Biochemist: The target is a Sporulation initiation factor Spo0A C-terminal domain-containing protein from Bacillota.

Target sequence: MQTMELNRTDDPGLMEYVTEFMLDMGVPAHLKGYHYLRTAILMAGKDMEVVGSVTKLLYPEIAKLFKTTEQKVERAIRNAIEVSWVRGNADTFEDLFGYSFLTGNTRPTNSEYIAQIADRIRLEMA

Starting binder sequence: SRTLNRIINTLKVIKYFENATEELAASGGDEDDIDDLREAIDFLTIALDRYIELYKKYLAELAQ

Structural biologist: Every structure and binding outcome here is a computed prediction, not a measurement.

Biochemist: The first trial combines D33Y, L37H and A40Y in the binder's second helix. Asp33 forms salt bridges with target Lys32 and Lys72, Leu37 grazes target Asn79, and Ala40 rests on target Leu31. What happens?

Structural biologist: Together they are predicted to diminish binding, so the starting design remains the current lead. No reliable pose emerges. Lost charge or added bulk could be responsible.

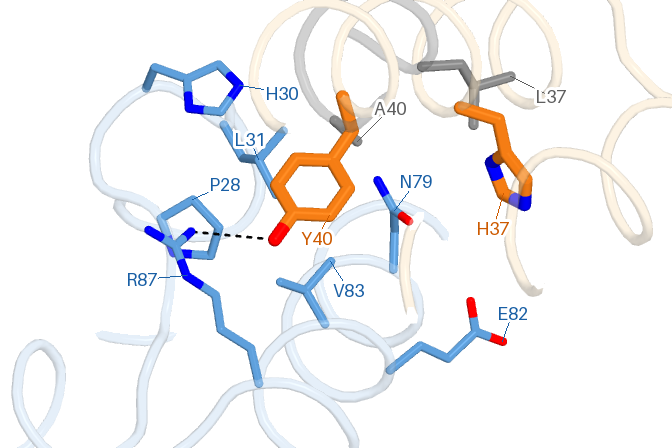
A40Y and L37H near target Leu31, Asn79 and Val83, with old side chains gray, new ones orange and target residues blue. Throughout, dashed lines are the polar contacts of just the one model drawn; the text follows the consensus of the predictions, so the two can differ.

Biochemist: What about D30E, where the binder's loop aspartate lies against target Lys72 in a salt bridge?

Structural biologist: It is predicted to boost binding and becomes the current lead. Glutamate keeps the bridge, and binder Asp32 gains one with target Lys32. The longer side chain may let neighboring charges pair more comfortably.

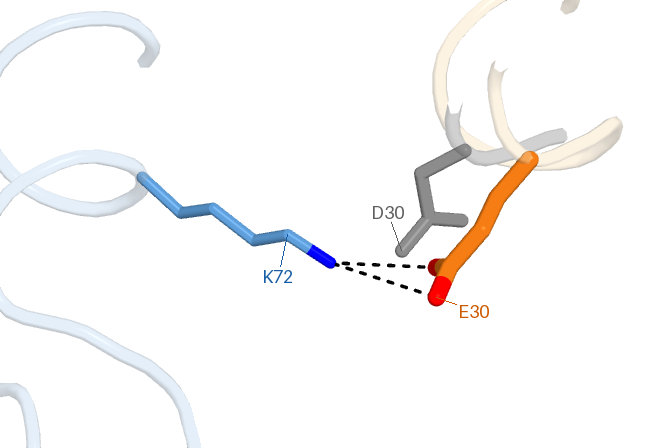
D30E with target Lys72.

Biochemist: Binder Tyr51, in the second helix, hydrogen-bonds to the backbone of target Val86. How does Y51F fare?

Structural biologist: Predicted binding diminishes sharply, and we keep tyrosine. The complex cannot be modeled confidently, perhaps because phenylalanine lacks the hydroxyl for that bond.

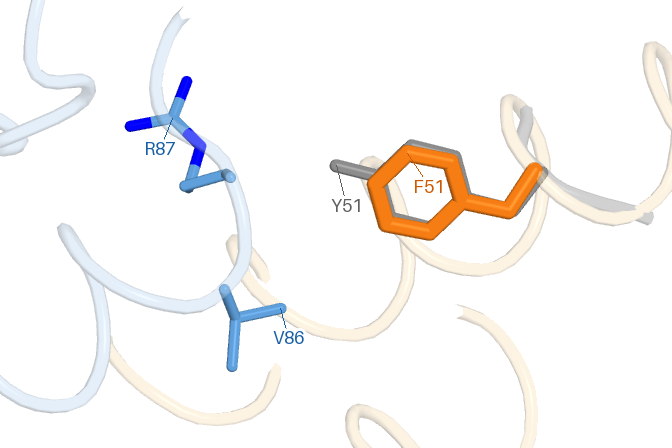
Y51F overlaid on the earlier pose, with target Val86 and Arg87.

Biochemist: And A40V alone, at the binder alanine touching target Leu31?

Structural biologist: That replacement is predicted to diminish binding, so alanine stays. The pose is uncertain, but a branched side chain may fit poorly here.

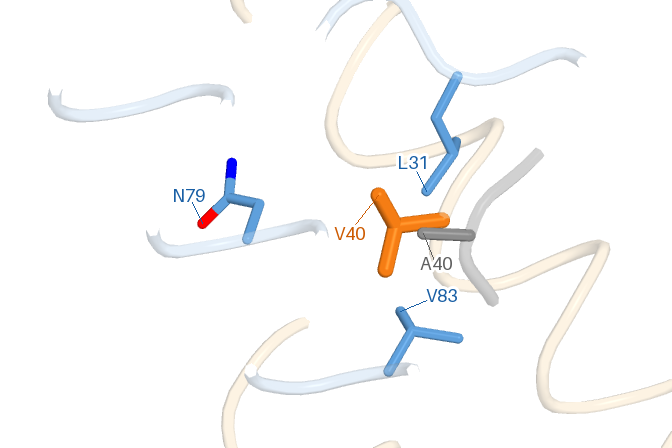
A40V with target Leu31, Asn79 and Val83.

Biochemist: L44V shortens a second-helix leucine that contacts target Val83 and Val86. What follows?

Structural biologist: A large boost in binding is predicted, and it joins the current lead. Valine retains both contacts, while binder Arg6 gains hydrogen bonds to the backbone of target Trp85 and Gly88, and binder Tyr16 gains one to target Asn79. The smaller side chain probably lets the helices settle closer to the target.

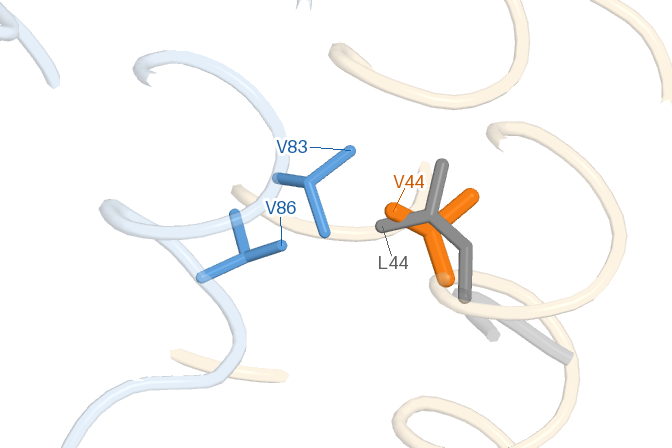
L44V with target Val83 and Val86.

Biochemist: In the binder's first helix, Val13 sits against target Glu82 and Val86. What does V13F do?

Structural biologist: It is predicted to diminish binding greatly and is dropped. The ring also reaches target Trp85, but binder Arg6 and Tyr16 lose their hydrogen bonds to target Trp85 and Asn79. Extra bulk may nudge the helix out of place.

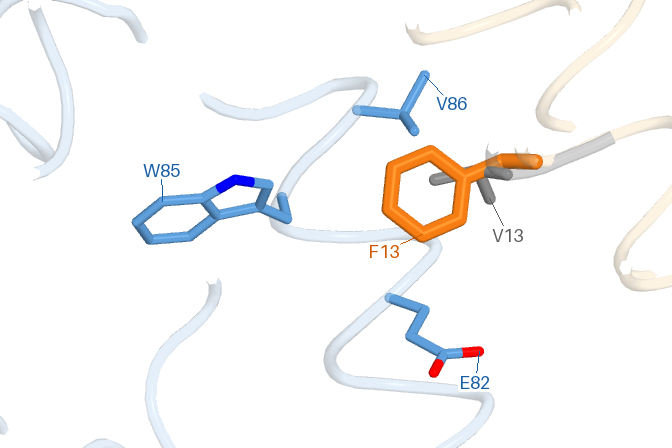
V13F with target Glu82, Trp85 and Val86.

Biochemist: Next is D36M. This second-helix aspartate touches target Leu31 and Lys32 and hydrogen-bonds to the lysine's backbone.

Structural biologist: Modeled binding diminishes steeply, so aspartate remains. Methionine touches both residues but loses the hydrogen bond, and the salt bridges from binder Asp32 to target Lys32 and binder Asp33 to target Lys72 disappear. Asp36 seems to position this acidic cluster.

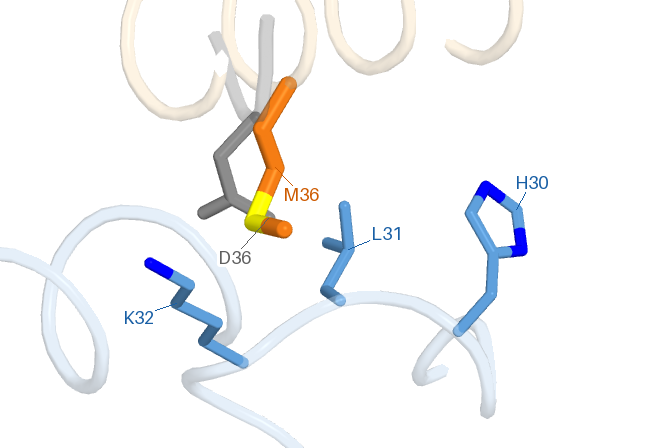
D36M with target His30, Leu31 and Lys32.

Biochemist: How about V13K, at the binder valine beside target Glu82 and Val86?

Structural biologist: The prediction is diminished binding, and valine stays. Lysine makes a salt bridge with target Glu82, yet the same hydrogen bonds vanish as with phenylalanine. Compactness apparently matters more than an added charge pair.

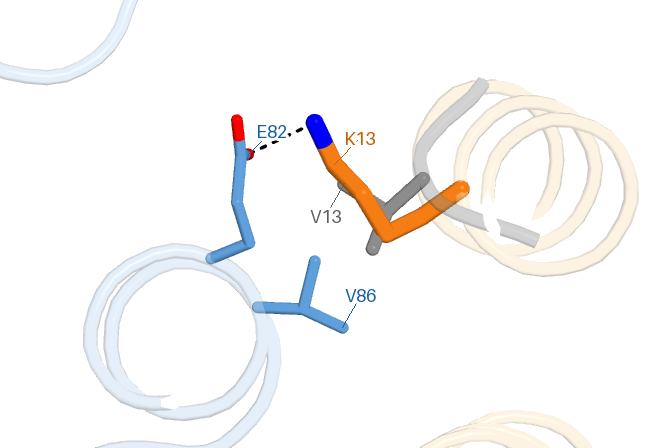
V13K with target Glu82 and Val86.

Biochemist: E30M changes the binder's loop glutamate, which pairs with target Lys72. The outcome?

Structural biologist: Binding is predicted to diminish substantially, leaving the current lead unchanged. No dependable pose appears. Methionine is similarly long but neutral, so the negative charge likely matters.

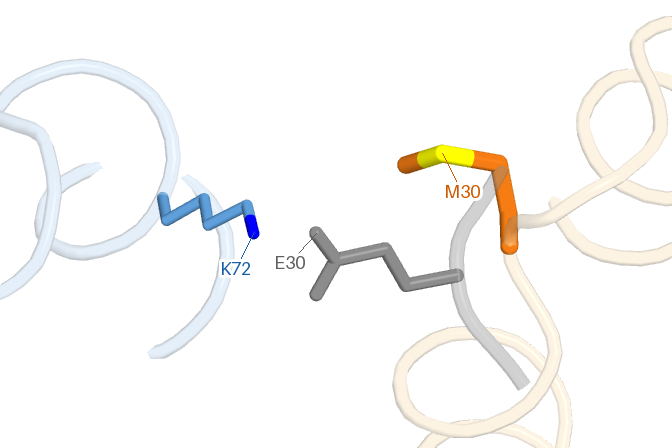
E30M overlaid on the earlier pose, with target Lys72.

Biochemist: Binder Phe17, in the first helix, lies across target Asn79, Glu82 and Val83. What comes of F17L?

Structural biologist: We retain phenylalanine, because leucine is predicted to diminish binding severely. Its pose is unresolved; it may not cover this patch as a flat ring does.

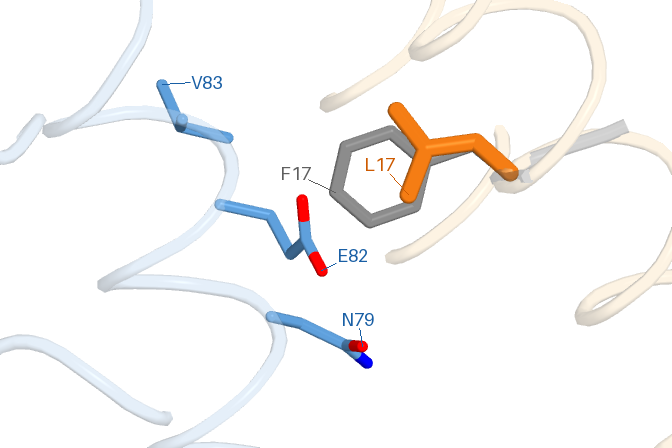
F17L overlaid on the earlier pose, with target Asn79, Glu82 and Val83.

Biochemist: And T10A, at a first-helix threonine touching target Val86?

Structural biologist: This is predicted to boost binding and enters the current lead. Alanine keeps the contact, and binder Arg2 gains a salt bridge with target Asp91, though binder Arg6 loses its bond to target Trp85. A small nonpolar side chain plausibly fits the valine better.

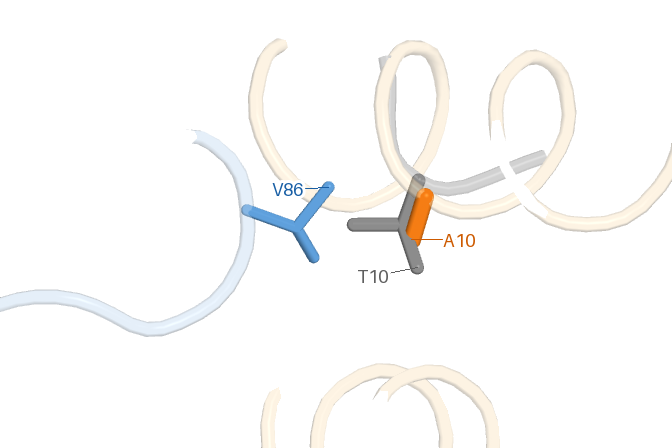
T10A with target Val86.

Biochemist: Now Y51L, replacing the binder tyrosine that both touches target Val86 and bonds to its backbone?

Structural biologist: Expected binding diminishes heavily, so it is discarded. No trustworthy pose results. As with phenylalanine, the missing hydroxyl may matter in this sequence.

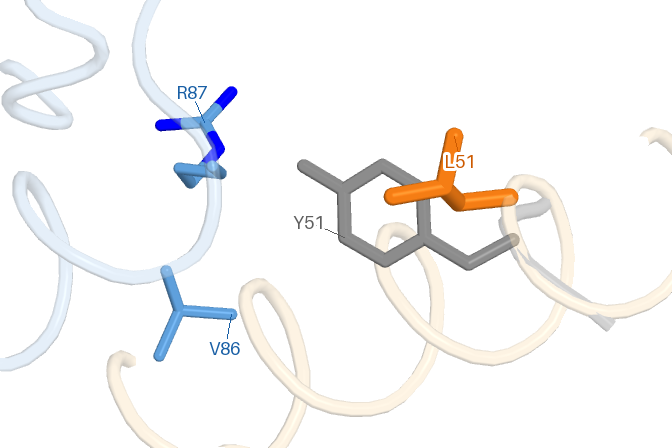
Y51L overlaid on the earlier pose, with target Val86 and Arg87.

Biochemist: Suppose Y51L comes with A20Q and R50N. Binder Tyr51 holds target Val86, while Ala20 in the first helix and Arg50 in the second make no lasting target contact.

Structural biologist: Predicted binding is essentially unchanged, and the current lead stands. Binder Leu51 only brushes target Val86 and binder Asn50 remains unengaged, but binder Gln20 hydrogen-bonds to target Asn79. The companion replacements apparently offset losing tyrosine, possibly through that bond, though neither is tested alone.

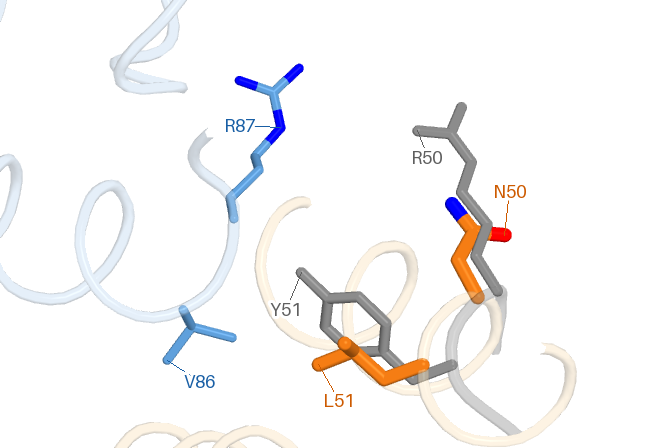
Y51L and R50N with target Val86 and Arg87.

Biochemist: What about N5H and A25K in the first helix, with D49N in the second? Binder Asn5 skims target Thr103; the others have no persistent target contact.

Structural biologist: The set is predicted to boost binding and passes into the current lead. Binder His5 nestles against target Leu102 and hydrogen-bonds to its backbone, while binder Lys25 and Asn49 form no stable contacts. Histidine is a plausible contributor, but the effects cannot be separated.

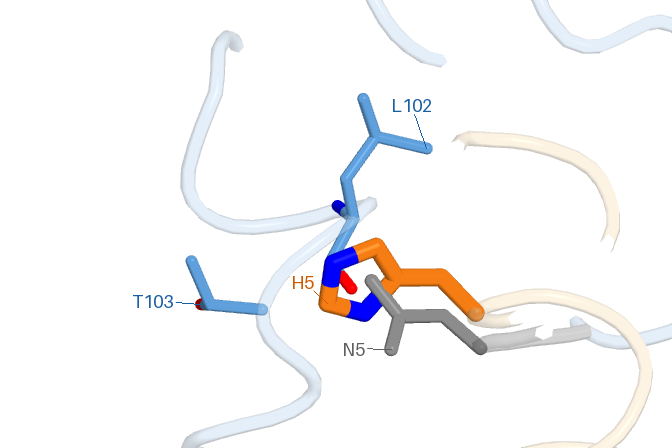
N5H with target Leu102 and Thr103.

Biochemist: How does A40K do, at the binder alanine against target Leu31?

Structural biologist: Predicted binding diminishes dramatically, and alanine is kept. Without a credible pose, I can only infer that a long, charged side chain suits this hydrophobic contact poorly.

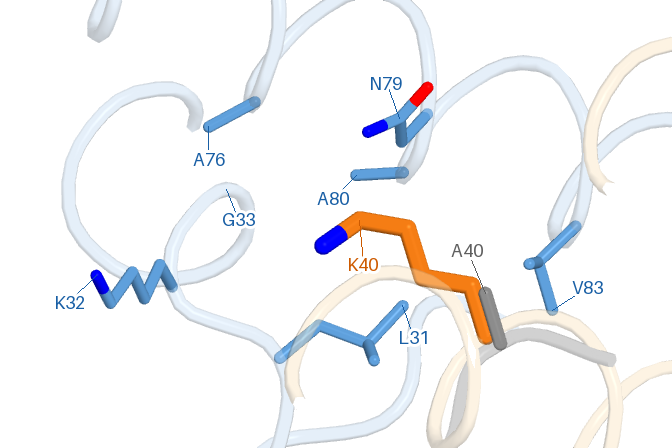
A40K overlaid on the earlier pose, with target residues including Leu31, Lys32 and Val83.

Biochemist: Consider H5N, A40L and F43S together. Binder His5 holds target Leu102, Ala40 meets target Leu31, and second-helix Phe43 covers target Pro28, His30 and Leu31.

Structural biologist: They are predicted to diminish binding greatly and are not adopted. Binder Asn5 disengages, binder Leu40 touches target Leu31 and Asn79, and binder Ser43 hydrogen-bonds to target His30 and Arg87. Those bonds may not repay the lost ring packing, but no single replacement can be blamed.

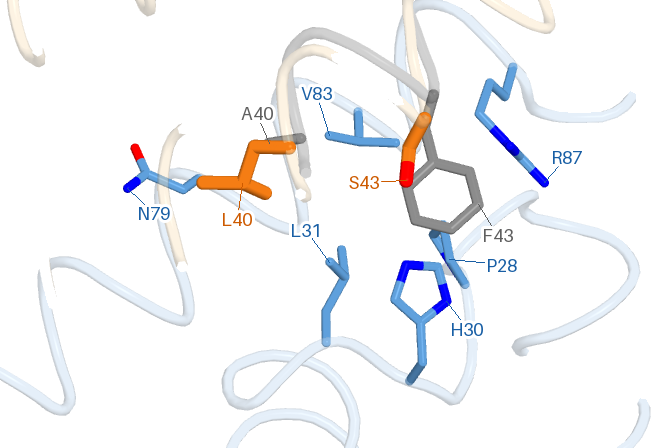
F43S and A40L with target residues including Pro28, His30, Leu31 and Asn79.

Biochemist: Which design is best overall?

Structural biologist: The one carrying N5H, T10A, A25K, D30E, L44V and D49N. Its modeled interface is confident, and its predicted binding far exceeds the starting design's.

Final binder sequence: SRTLHRIINALKVIKYFENATEELKASGGEEDDIDDLREAIDFVTIALNRYIELYKKYLAELAQ

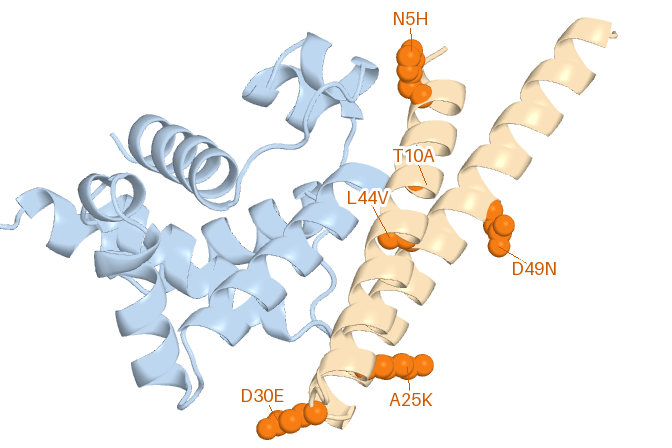
The final complex, with the target pale blue, the binder pale orange and side chains differing from the start as orange spheres.

Biochemist: What does this target want from a binder?

Structural biologist: The predictions favor compact nonpolar residues at binder positions 10, 13, 40 and 44, against target Leu31, Val83 and Val86. Beside them they favor rings: binder Phe17 over target Asn79, Glu82 and Val83, and probably binder Phe43 over the target's Pro28 loop.

Acidic binder residues at 30, 32, 33 and 36 suit target Lys32 and Lys72, while binder Arg2 pairs with target Asp91 and Glu94. Binder Arg6 and Tyr51 hydrogen-bond to the target backbone around Val86, and binder His5 does so at target Leu102.

The models argue against enlarging binder positions 13 or 40, neutralizing 30 or 36, putting leucine at 17, or removing Tyr51 without compensation. An added contact can cost better ones elsewhere.